Target: late competence development ComFB family protein, from bacteria.

Target sequence: MKLKNYMEDAVHDTLTEMLGKRSNLCKCSRCKLDIMAFALNHLPPKYVVTDKGHTYTRVAEMAQQFNADLVVAISKGLKHVGKNPRHDLA

Starting minibinder: SPEAREILYNLKAALEVLETIEDDDPDVVRRVERNKRASRRLIRAIEEDGEVYVREVRRLIRDLMKGYVEVPKMGKILARSLRRYEAAQ

Structure prediction before any mutation:
């Protein structure tokens, strides 16, 4: 049994789709994590208790319920990180 | 109506997404600015007049489908809320 913020998976999956179509943004691991951190700090957390197999179904359902807010938060993260990328430190 | 409020929420969200887009391509800039102007006008129509201009919202949805991935995602979300609004009429 583990405590997990469901929004981490929702942000990750949505960001991956959004980055797949954009050639003008850095896709390195550092920039992805910076975008995810920004987005998660602008979204309410959704903590759940994970039990083998059950939580992943609920994660998909929850992601559909918050689509607009997810897209807005990640879009703001893309702009924020794009202005000050930190990938040069890698 | 709750359906009109949903459209209003999604129009405001689409405007926020459009405001994050920065690009050097003048065609992208022009399209983004046109979509922002349409969004603001439709927001005002609902907030001030209580009017959902269905044909204009549908036109904005079509224009949103031509953008970056986050922009078509907002177009799909807005389209769903417009279908709910039309079904409730």
């Amino acid at each position: 049994m583990k405590l997990k913020n469901y929004m981490e998976d929702a942000v990750h999956d949505t960001l991956t789709e959004m980055l797949g179509k954009r050639s003008n943004l850095c896709k390195c691991s550092r920039c992805k994590l910076d975008i995810m951190a920004f987005a998660l700090n602008h979204l309410p957390p959704k903590y759940v208790v994970t039990d083998k197999g059950h939580t992943y179904t609920r994660v998909a359902e929850m992601a559909q319920q918050f689509n607009a807010d997810l897209v807005v938060a990640i879009s703001k993260g893309l702009k924020h990180v794009g202005k000050n990328p930190r990938h040069d430190l890698a | 109506s709750p359906e009109a409020r949903e459209i209003l929420y999604n129009l405001k969200a689409a405007l926020e997404v459009l405001e994050t887009i920065e690009d050097d391509d003048p065609d992208v800039v022009r399209r983004v600015e046109r979509n922002k102007r349409a969004s603001r006008r439709l927001i005002r129509a609902i907030e001030e007049d209580g009017e959902v201009y269905v044909r204009e919202v549908r036109r904005l949805i079509r224009d949103l489908m031509k953008g970056y991935v986050e922009v078509p995602k907002m177009g799909k979300i807005l389209a769903r809320s417009l279908r709910r609004y039309e079904a409730a009429q």

All structures and outcomes here are computed predictions about the binding interface, not measurements.

## Step 1: Y68P+K73L

In the starting design, our first reference, binder loop residue Tyr68 rests against target Arg22. Binder Lys73, in helix 4, contacts target Met18 and Val71 and forms a salt bridge with Glu17. The Y68P+K73L variant is predicted to bind about as well, so the reference stands. The proline only grazes Arg22, while the leucine keeps Met18 and Val71, suggesting that nonpolar contact can stand in for the salt bridge.

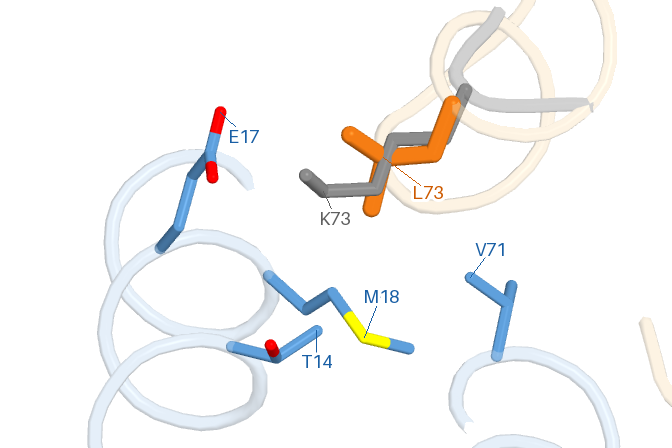
K73L beside target Thr14, Glu17, Met18 and Val71, with the old side chain gray, the new one orange and target residues blue. Each close-up shows one of several predicted models, with close polar atoms joined by dashes; the text goes by what most predictions agree on, which may be fewer bonds.

## Step 2: Y9E+V69A

Binder Tyr9, in helix 1, lies against target Asp69 and hydrogen-bonds to it; binder Val69, in helix 4, touches target Met18 and Lys21. With Y9E+V69A, predicted target engagement is reduced, and the pair is dropped.

The glutamate finds no steady partner, and the alanine meets target Arg22, which binder Tyr68 releases. Binder Glu19 gains a backbone hydrogen bond to target Lys79, and binder Glu70 reaches target Val71 and Ser75. These gains apparently cannot replace the lost contacts.

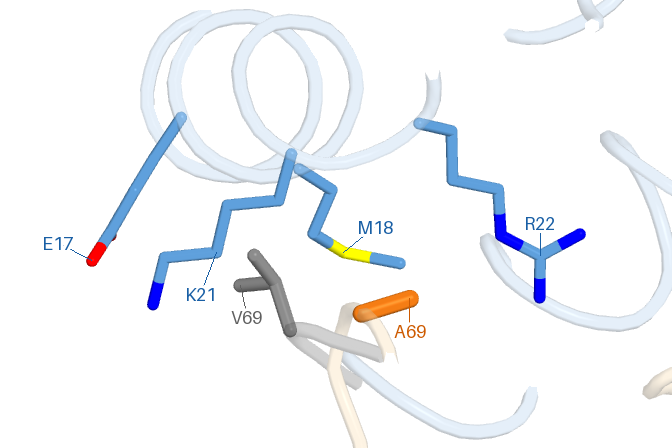
V69A with target Glu17, Met18, Lys21 and Arg22.

## Step 3: T20D+M74I

Binder Thr20, in helix 1, sits against target Ser75, Lys76 and Lys79, while binder Met74, in helix 4, covers target Ala68 and Val71. As for T20D+M74I, the binder ends up binding worse in the model, and neither mutation is kept. The aspartate forms salt bridges with both lysines but loses Ser75; the isoleucine retains methionine's partners. Threonine's fit may be worth more than added charge pairs, though the two mutations are not separated.

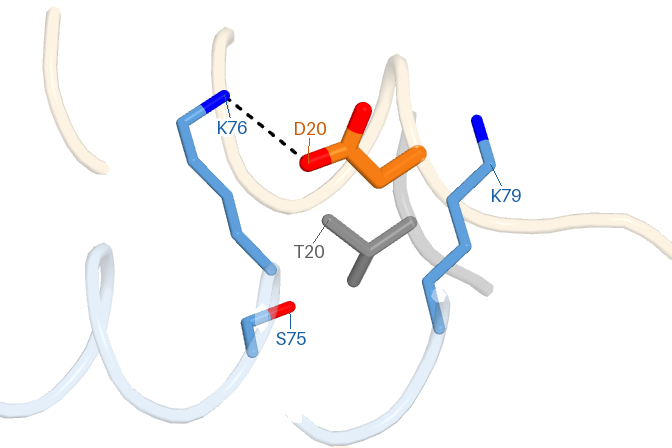
T20D with target Ser75, Lys76 and Lys79.

## Step 4: Y9F+M74F

Binder Tyr9 loses the hydroxyl available to target Asp69, and binder Met74 becomes aromatic over target Ala68 and Val71. Variant Y9F+M74F behaves as a severely compromised binder in the prediction and is discarded. No reliable pose emerges, so its contacts cannot be read. A lost hydrogen bond and a rigid ring crowding the interface are both plausible causes.

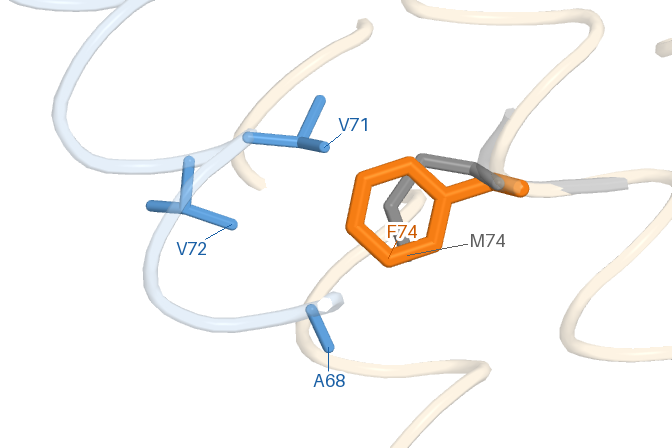
M74F with target Ala68, Val71 and Val72.

## Step 5: E16S+E70F

Binder Glu16, in helix 1, touches target Val72 and pairs with Lys76. Binder Glu70, in helix 4, touches target Met18 and pairs with Arg22. The E16S+E70F variant is expected to bind about as well, leaving the reference unchanged.

The serine keeps target Val72, and the phenylalanine spreads across target Met18, Ser75 and Leu78. Both salt bridges disappear, as does the packing of binder Val69, so the ring may be offsetting losses elsewhere.

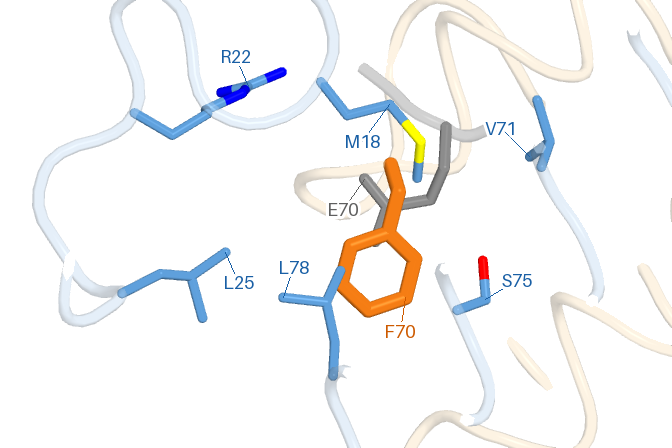
E70F with target Met18, Arg22, Leu25, Val71, Ser75 and Leu78.

## Step 6: Y9R+E16K+E19S

These mutations all fall in binder helix 1: Tyr9 bonds to target Asp69, Glu16 meets target Val72 and Lys76, and Glu19 skims target Lys79. The computed effect of Y9R+E16K+E19S is sharply reduced engagement, and the set is dropped. The binder cannot be placed with confidence. The new lysine may repel target Lys76, and arginine may be a poor substitute for the tyrosine ring despite complementing Asp69 in charge.

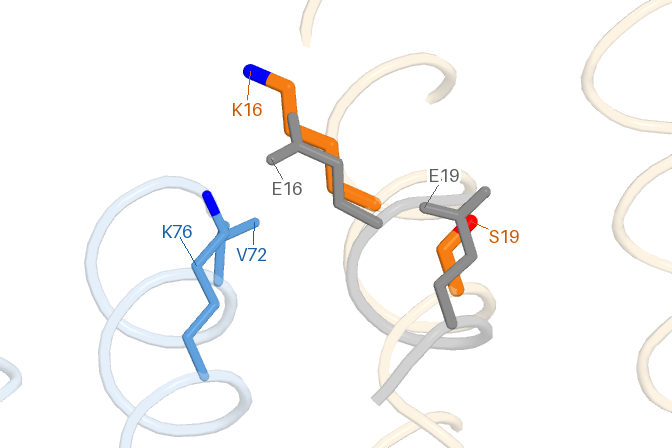
E16K and E19S with target Val72 and Lys76.

## Step 7: Y68F+K73L+M74I

Binder Tyr68 contacts target Arg22, binder Lys73 spans target Glu17, Met18 and Val71, and binder Met74 covers target Ala68 and Val71. With Y68F+K73L+M74I, the binder ends up with about the same predicted binding, and the reference holds.

The phenylalanine makes no lasting contact, the isoleucine keeps only Ala68, and binder Val17 loses target Val71. However, the leucine touches target Met18, Val71 and Phe66, and binder Ile77 also reaches Phe66, which may compensate. That M74I is tolerated here points tentatively to T20D as the problem in step 3.

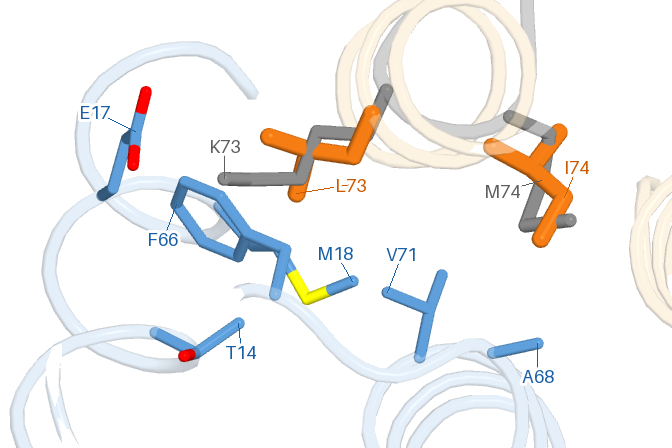
K73L and M74I with target Thr14, Glu17, Met18, Phe66, Ala68 and Val71.

## Step 8: E70S+K73R

Binder Glu70 and Lys73 form salt bridges with target Arg22 and Glu17 respectively, and both touch target Met18. Variant E70S+K73R is modelled as equivalent to the reference and is not adopted. The serine keeps Met18 and hydrogen-bonds to target Ser75, while the arginine preserves the Glu17 bridge and contact with target Val71. Binder Val69 loses target Lys21. This looks like an even exchange of polar interactions.

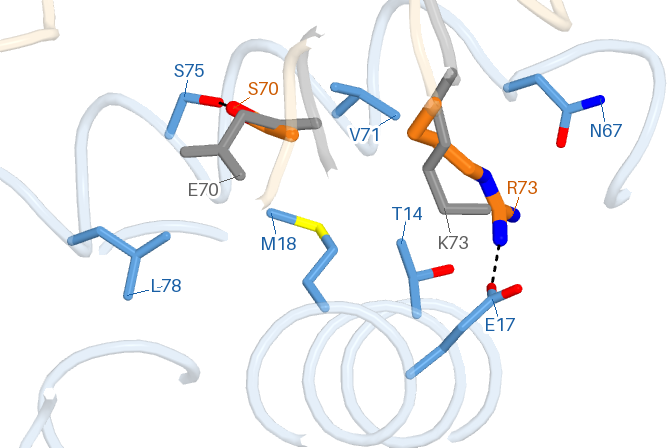
K73R and E70S with target residues including Glu17, Met18, Val71 and Ser75.

## Step 9: Y9S+E22Q

Binder Tyr9 engages target Asp69, and binder loop residue Glu22 pairs with target Lys79. The Y9S+E22Q variant is predicted to bind worse and is set aside. The serine holds no steady contact, probably because it is too short. The glutamine still touches Lys79 but cannot form a salt bridge. Either loss could matter.

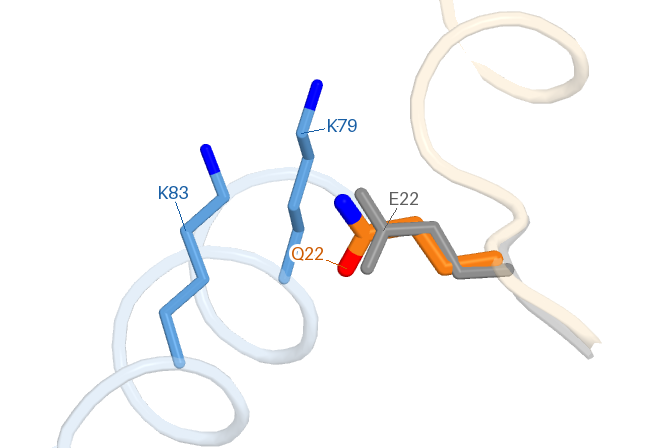
E22Q with target Lys79 and Lys83.

## Step 10: V17N+T20N+I77S

In binder helix 1, Val17 nestles against target Val71, Val72 and Ser75, and Thr20 against target Ser75, Lys76 and Lys79. Binder Ile77, in helix 4, covers target Asn67 and Ala68. Under V17N+T20N+I77S, modelled engagement falls far below that of the reference, which stays. The binder takes a different pose in which none of the new residues holds the target. Polar groups probably suit this largely nonpolar patch poorly, since burying them means giving up bonds to water.

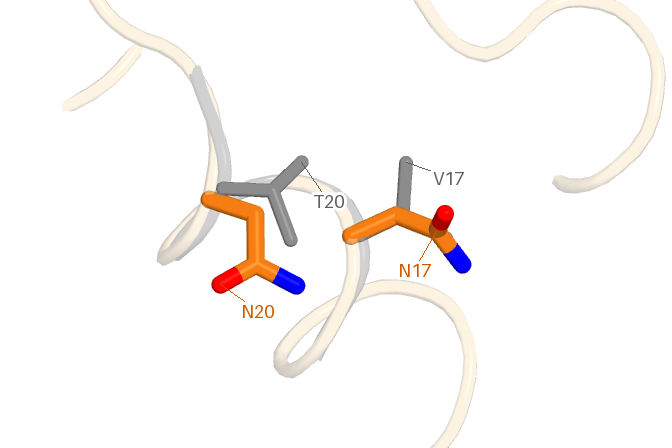
V17N and T20N, with the old binder laid onto the new pose and no target residue near enough to draw.

## Step 11: V17I+I77L

Both mutations preserve hydrophobic character, at binder Val17 (against target Val71, Val72 and Ser75) and binder Ile77 (against target Asn67 and Ala68). As for V17I+I77L, the binder ends up far worse in predicted binding, and the pair is rejected. There is no trustworthy pose to inspect. Shape may matter as much as hydrophobicity at one or both sites, leaving little room for an extra carbon or a shifted branch.

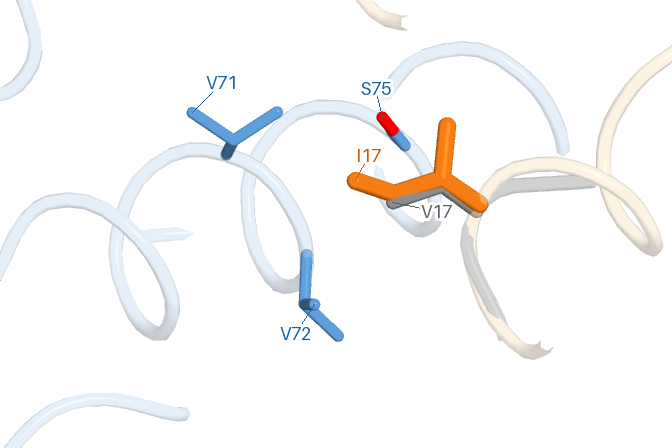
V17I with target Val71, Val72 and Ser75.

## Step 12: N10G+A13Q+M74V

In binder helix 1, Asn10 brushes target Ala68, and Ala13 brushes target Ala68 and Val72. Binder Met74 lies on target Ala68 and Val71. Variant N10G+A13Q+M74V is computed to be a much poorer binder and is dropped. Its placement is too uncertain to assign contacts. Glycine could loosen the helix, glutamine could crowd a tight space, and valine could lack methionine's reach.

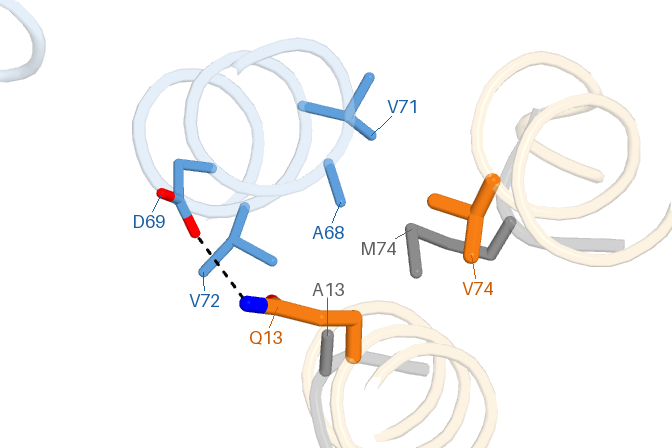
A13Q and M74V with target Ala68, Asp69, Val71 and Val72.

## Step 13: A13V+K73R+M74Q

Binder Ala13 lightly meets target Ala68 and Val72. Binder Lys73 bridges to target Glu17, and binder Met74 covers target Ala68 and Val71. The A13V+K73R+M74Q variant is predicted to bind far worse and is not kept. Again, no dependable pose results. Since K73R is tolerated in step 8, added bulk at binder position 13 or polarity at 74 is the likelier cause.

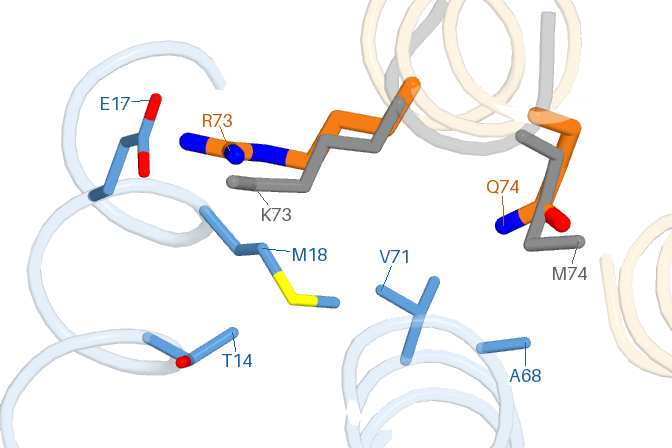
K73R and M74Q, laid onto the earlier design's pose, with target Thr14, Glu17, Met18, Ala68 and Val71.

## Step 14: S1G+E16I

Binder Ser1, at the chain's tip, has no steady target contact; binder Glu16 touches target Val72 and bridges to Lys76. With S1G+E16I, predicted engagement is improved, and this variant becomes the reference.

The glycine stays uninvolved, and the isoleucine lies against Val72 without the salt bridge. Binder Val69 loses its packing, and binder Glu70 loses its bridge to target Arg22. The contacts alone do not explain the gain, though a sizeable nonpolar side chain may suit Val72 better than glutamate, serine or lysine does.

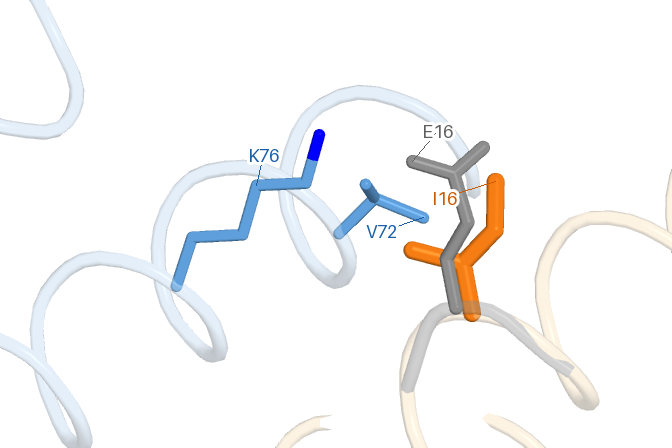
E16I with target Val72 and Lys76.

## Step 15: E19K+Y68D

In the new reference, binder Glu19 only skims target Lys79, as binder Tyr68 does target Arg22. As for E19K+Y68D, the binder ends up with weaker computed binding, so neither mutation carries forward. Both contacts remain marginal and offer no clear explanation. The aspartate forms no salt bridge with Arg22, and the lysine may be unfavorable near the like-charged Lys79.

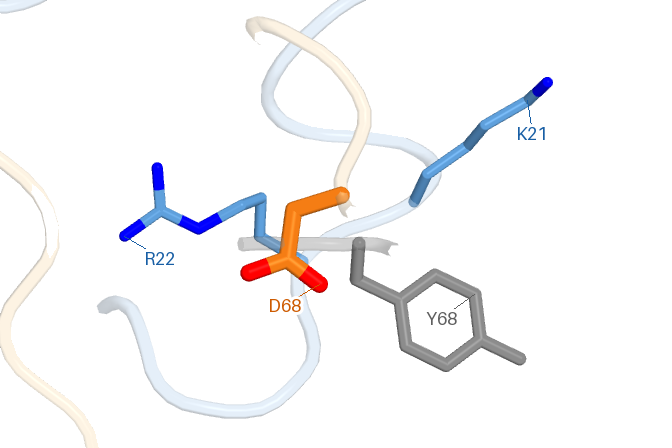
Y68D with target Lys21 and Arg22.

## Step 16: A4Q+V57I+P72V

Binder Ala4, Val57 and Pro72 sit in helices 1, 3 and 4, none in steady contact with the target. Variant A4Q+V57I+P72V behaves as an improved binder in the model and becomes the reference.

The new side chains also stay off the target. Elsewhere, binder Glu19 gains a backbone hydrogen bond to target Lys79, and binder Val69 settles against target Glu17 and Met18. The benefit seems indirect: replacing proline may steady helix 4, but no mutation is tested alone.

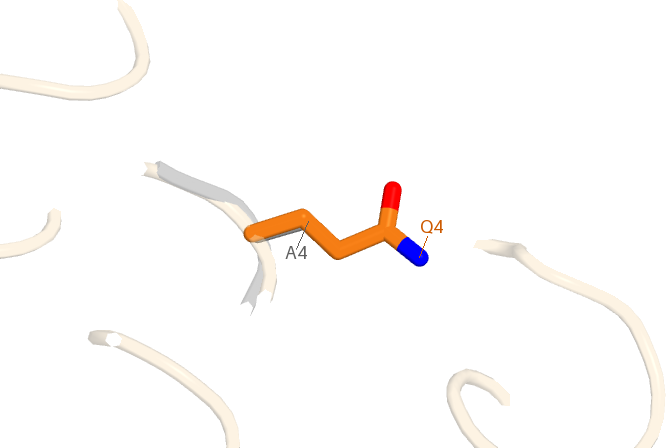
A4Q, with the old binder laid onto the new pose and no target residue near enough to draw.

## Step 17: V17A+D23K+R80K

Binder Val17 contacts target Val71, Val72 and Ser75. Binder loop residue Asp23 grazes target Asn24, and binder Arg80, in helix 4, leans on target Phe66. The V17A+D23K+R80K variant is expected to bind far worse and is dropped.

The alanine scarcely reaches Val71 and Ser75, and binder Lys80 leaves Phe66, merely brushing target Gln64. Binder Glu19 and Thr20 both lose their hold on target Lys79. Binder Lys23 gains a backbone hydrogen bond to Asn24 and binder Ile16 gains packing against target Val72, but the losses probably outweigh these.

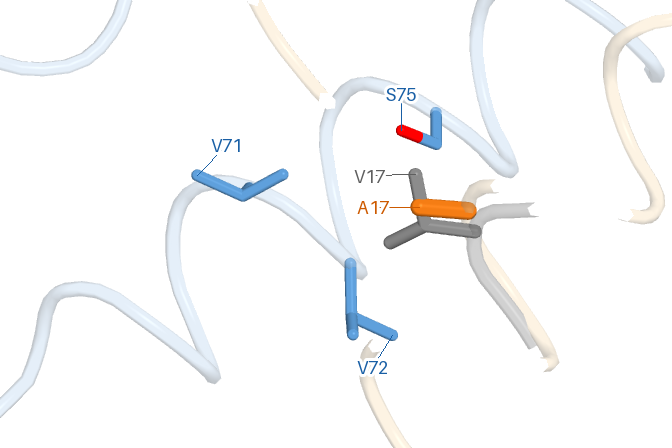
V17A with target Val71, Val72 and Ser75.

## Step 18: D23E+Y68I

Both sites lie in binder loops, where Asp23 grazes target Asn24 and Tyr68 rests on target Arg22. The predicted effect of D23E+Y68I is greatly reduced engagement, and the reference stays. Without a reliable pose, contacts cannot explain the drop. Proline and phenylalanine are tolerated at binder position 68 in earlier steps, so losing tyrosine seems an insufficient reason; altered loop geometry is one possibility.

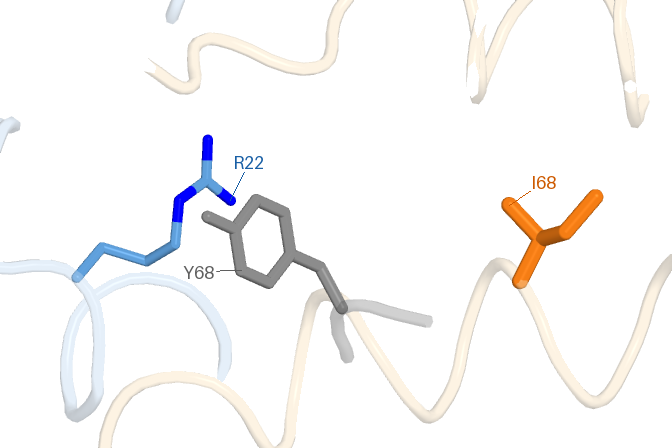
Y68I, laid onto the earlier design's pose, with target Arg22.

## The resulting design

The best design comes from step 16 and carries S1G+A4Q+E16I+V57I+P72V. It is predicted to bind far better than the start, with a confidently modelled interface.

Final sequence: GPEQREILYNLKAALIVLETIEDDDPDVVRRVERNKRASRRLIRAIEEDGEVYVREIRRLIRDLMKGYVEVVKMGKILARSLRRYEAAQ

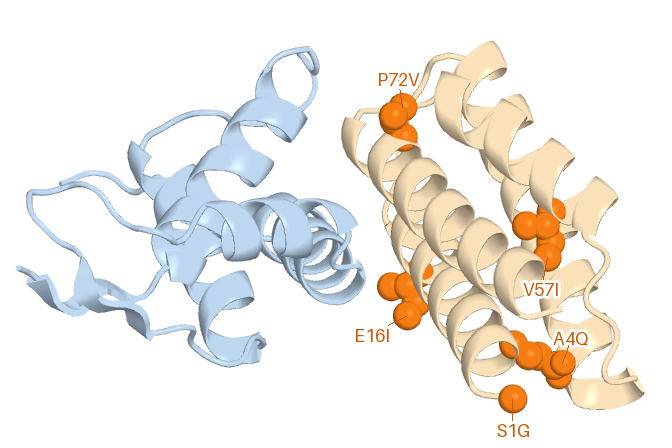
The whole final complex, with the target pale blue, the binder pale orange and side chains that differ from the start as orange spheres.

## What this target wants

The predictions favor two binder helices fitted closely over target Ala68, Val71 and Val72, with polar contacts around them. On binder helix 1, they favor tyrosine at 9 to bond with target Asp69, valine at 17 against the target's valines, and threonine at 20 beside target Ser75, Lys76 and Lys79. A small residue at binder position 13 also seems preferable. Every variant altering one of these sites fares worse, though always alongside other mutations. Isoleucine at binder position 16 accompanies a gain, but is not a steady contact in the final model.

On binder helix 4, the predictions favor Met74 over target Ala68 and Val71, Ile77 along target Phe66 to Ala68, and Arg80 against target Phe66. Binder Val69 adds packing on target Glu17 and Met18. Binder Glu70 and Lys73 pair with target Arg22 and Glu17, yet both positions can accept alternatives that keep neighboring contacts. Changes away from the interface, such as the set that removes the helix 4 proline, can also help.

The predictions argue against polar or reshaped side chains at binder positions 17 and 77, aromatic or polar ones at 74, and added positive charge facing target Lys76 and Lys79. Overall, they favor preserving the close central fit over adding salt bridges.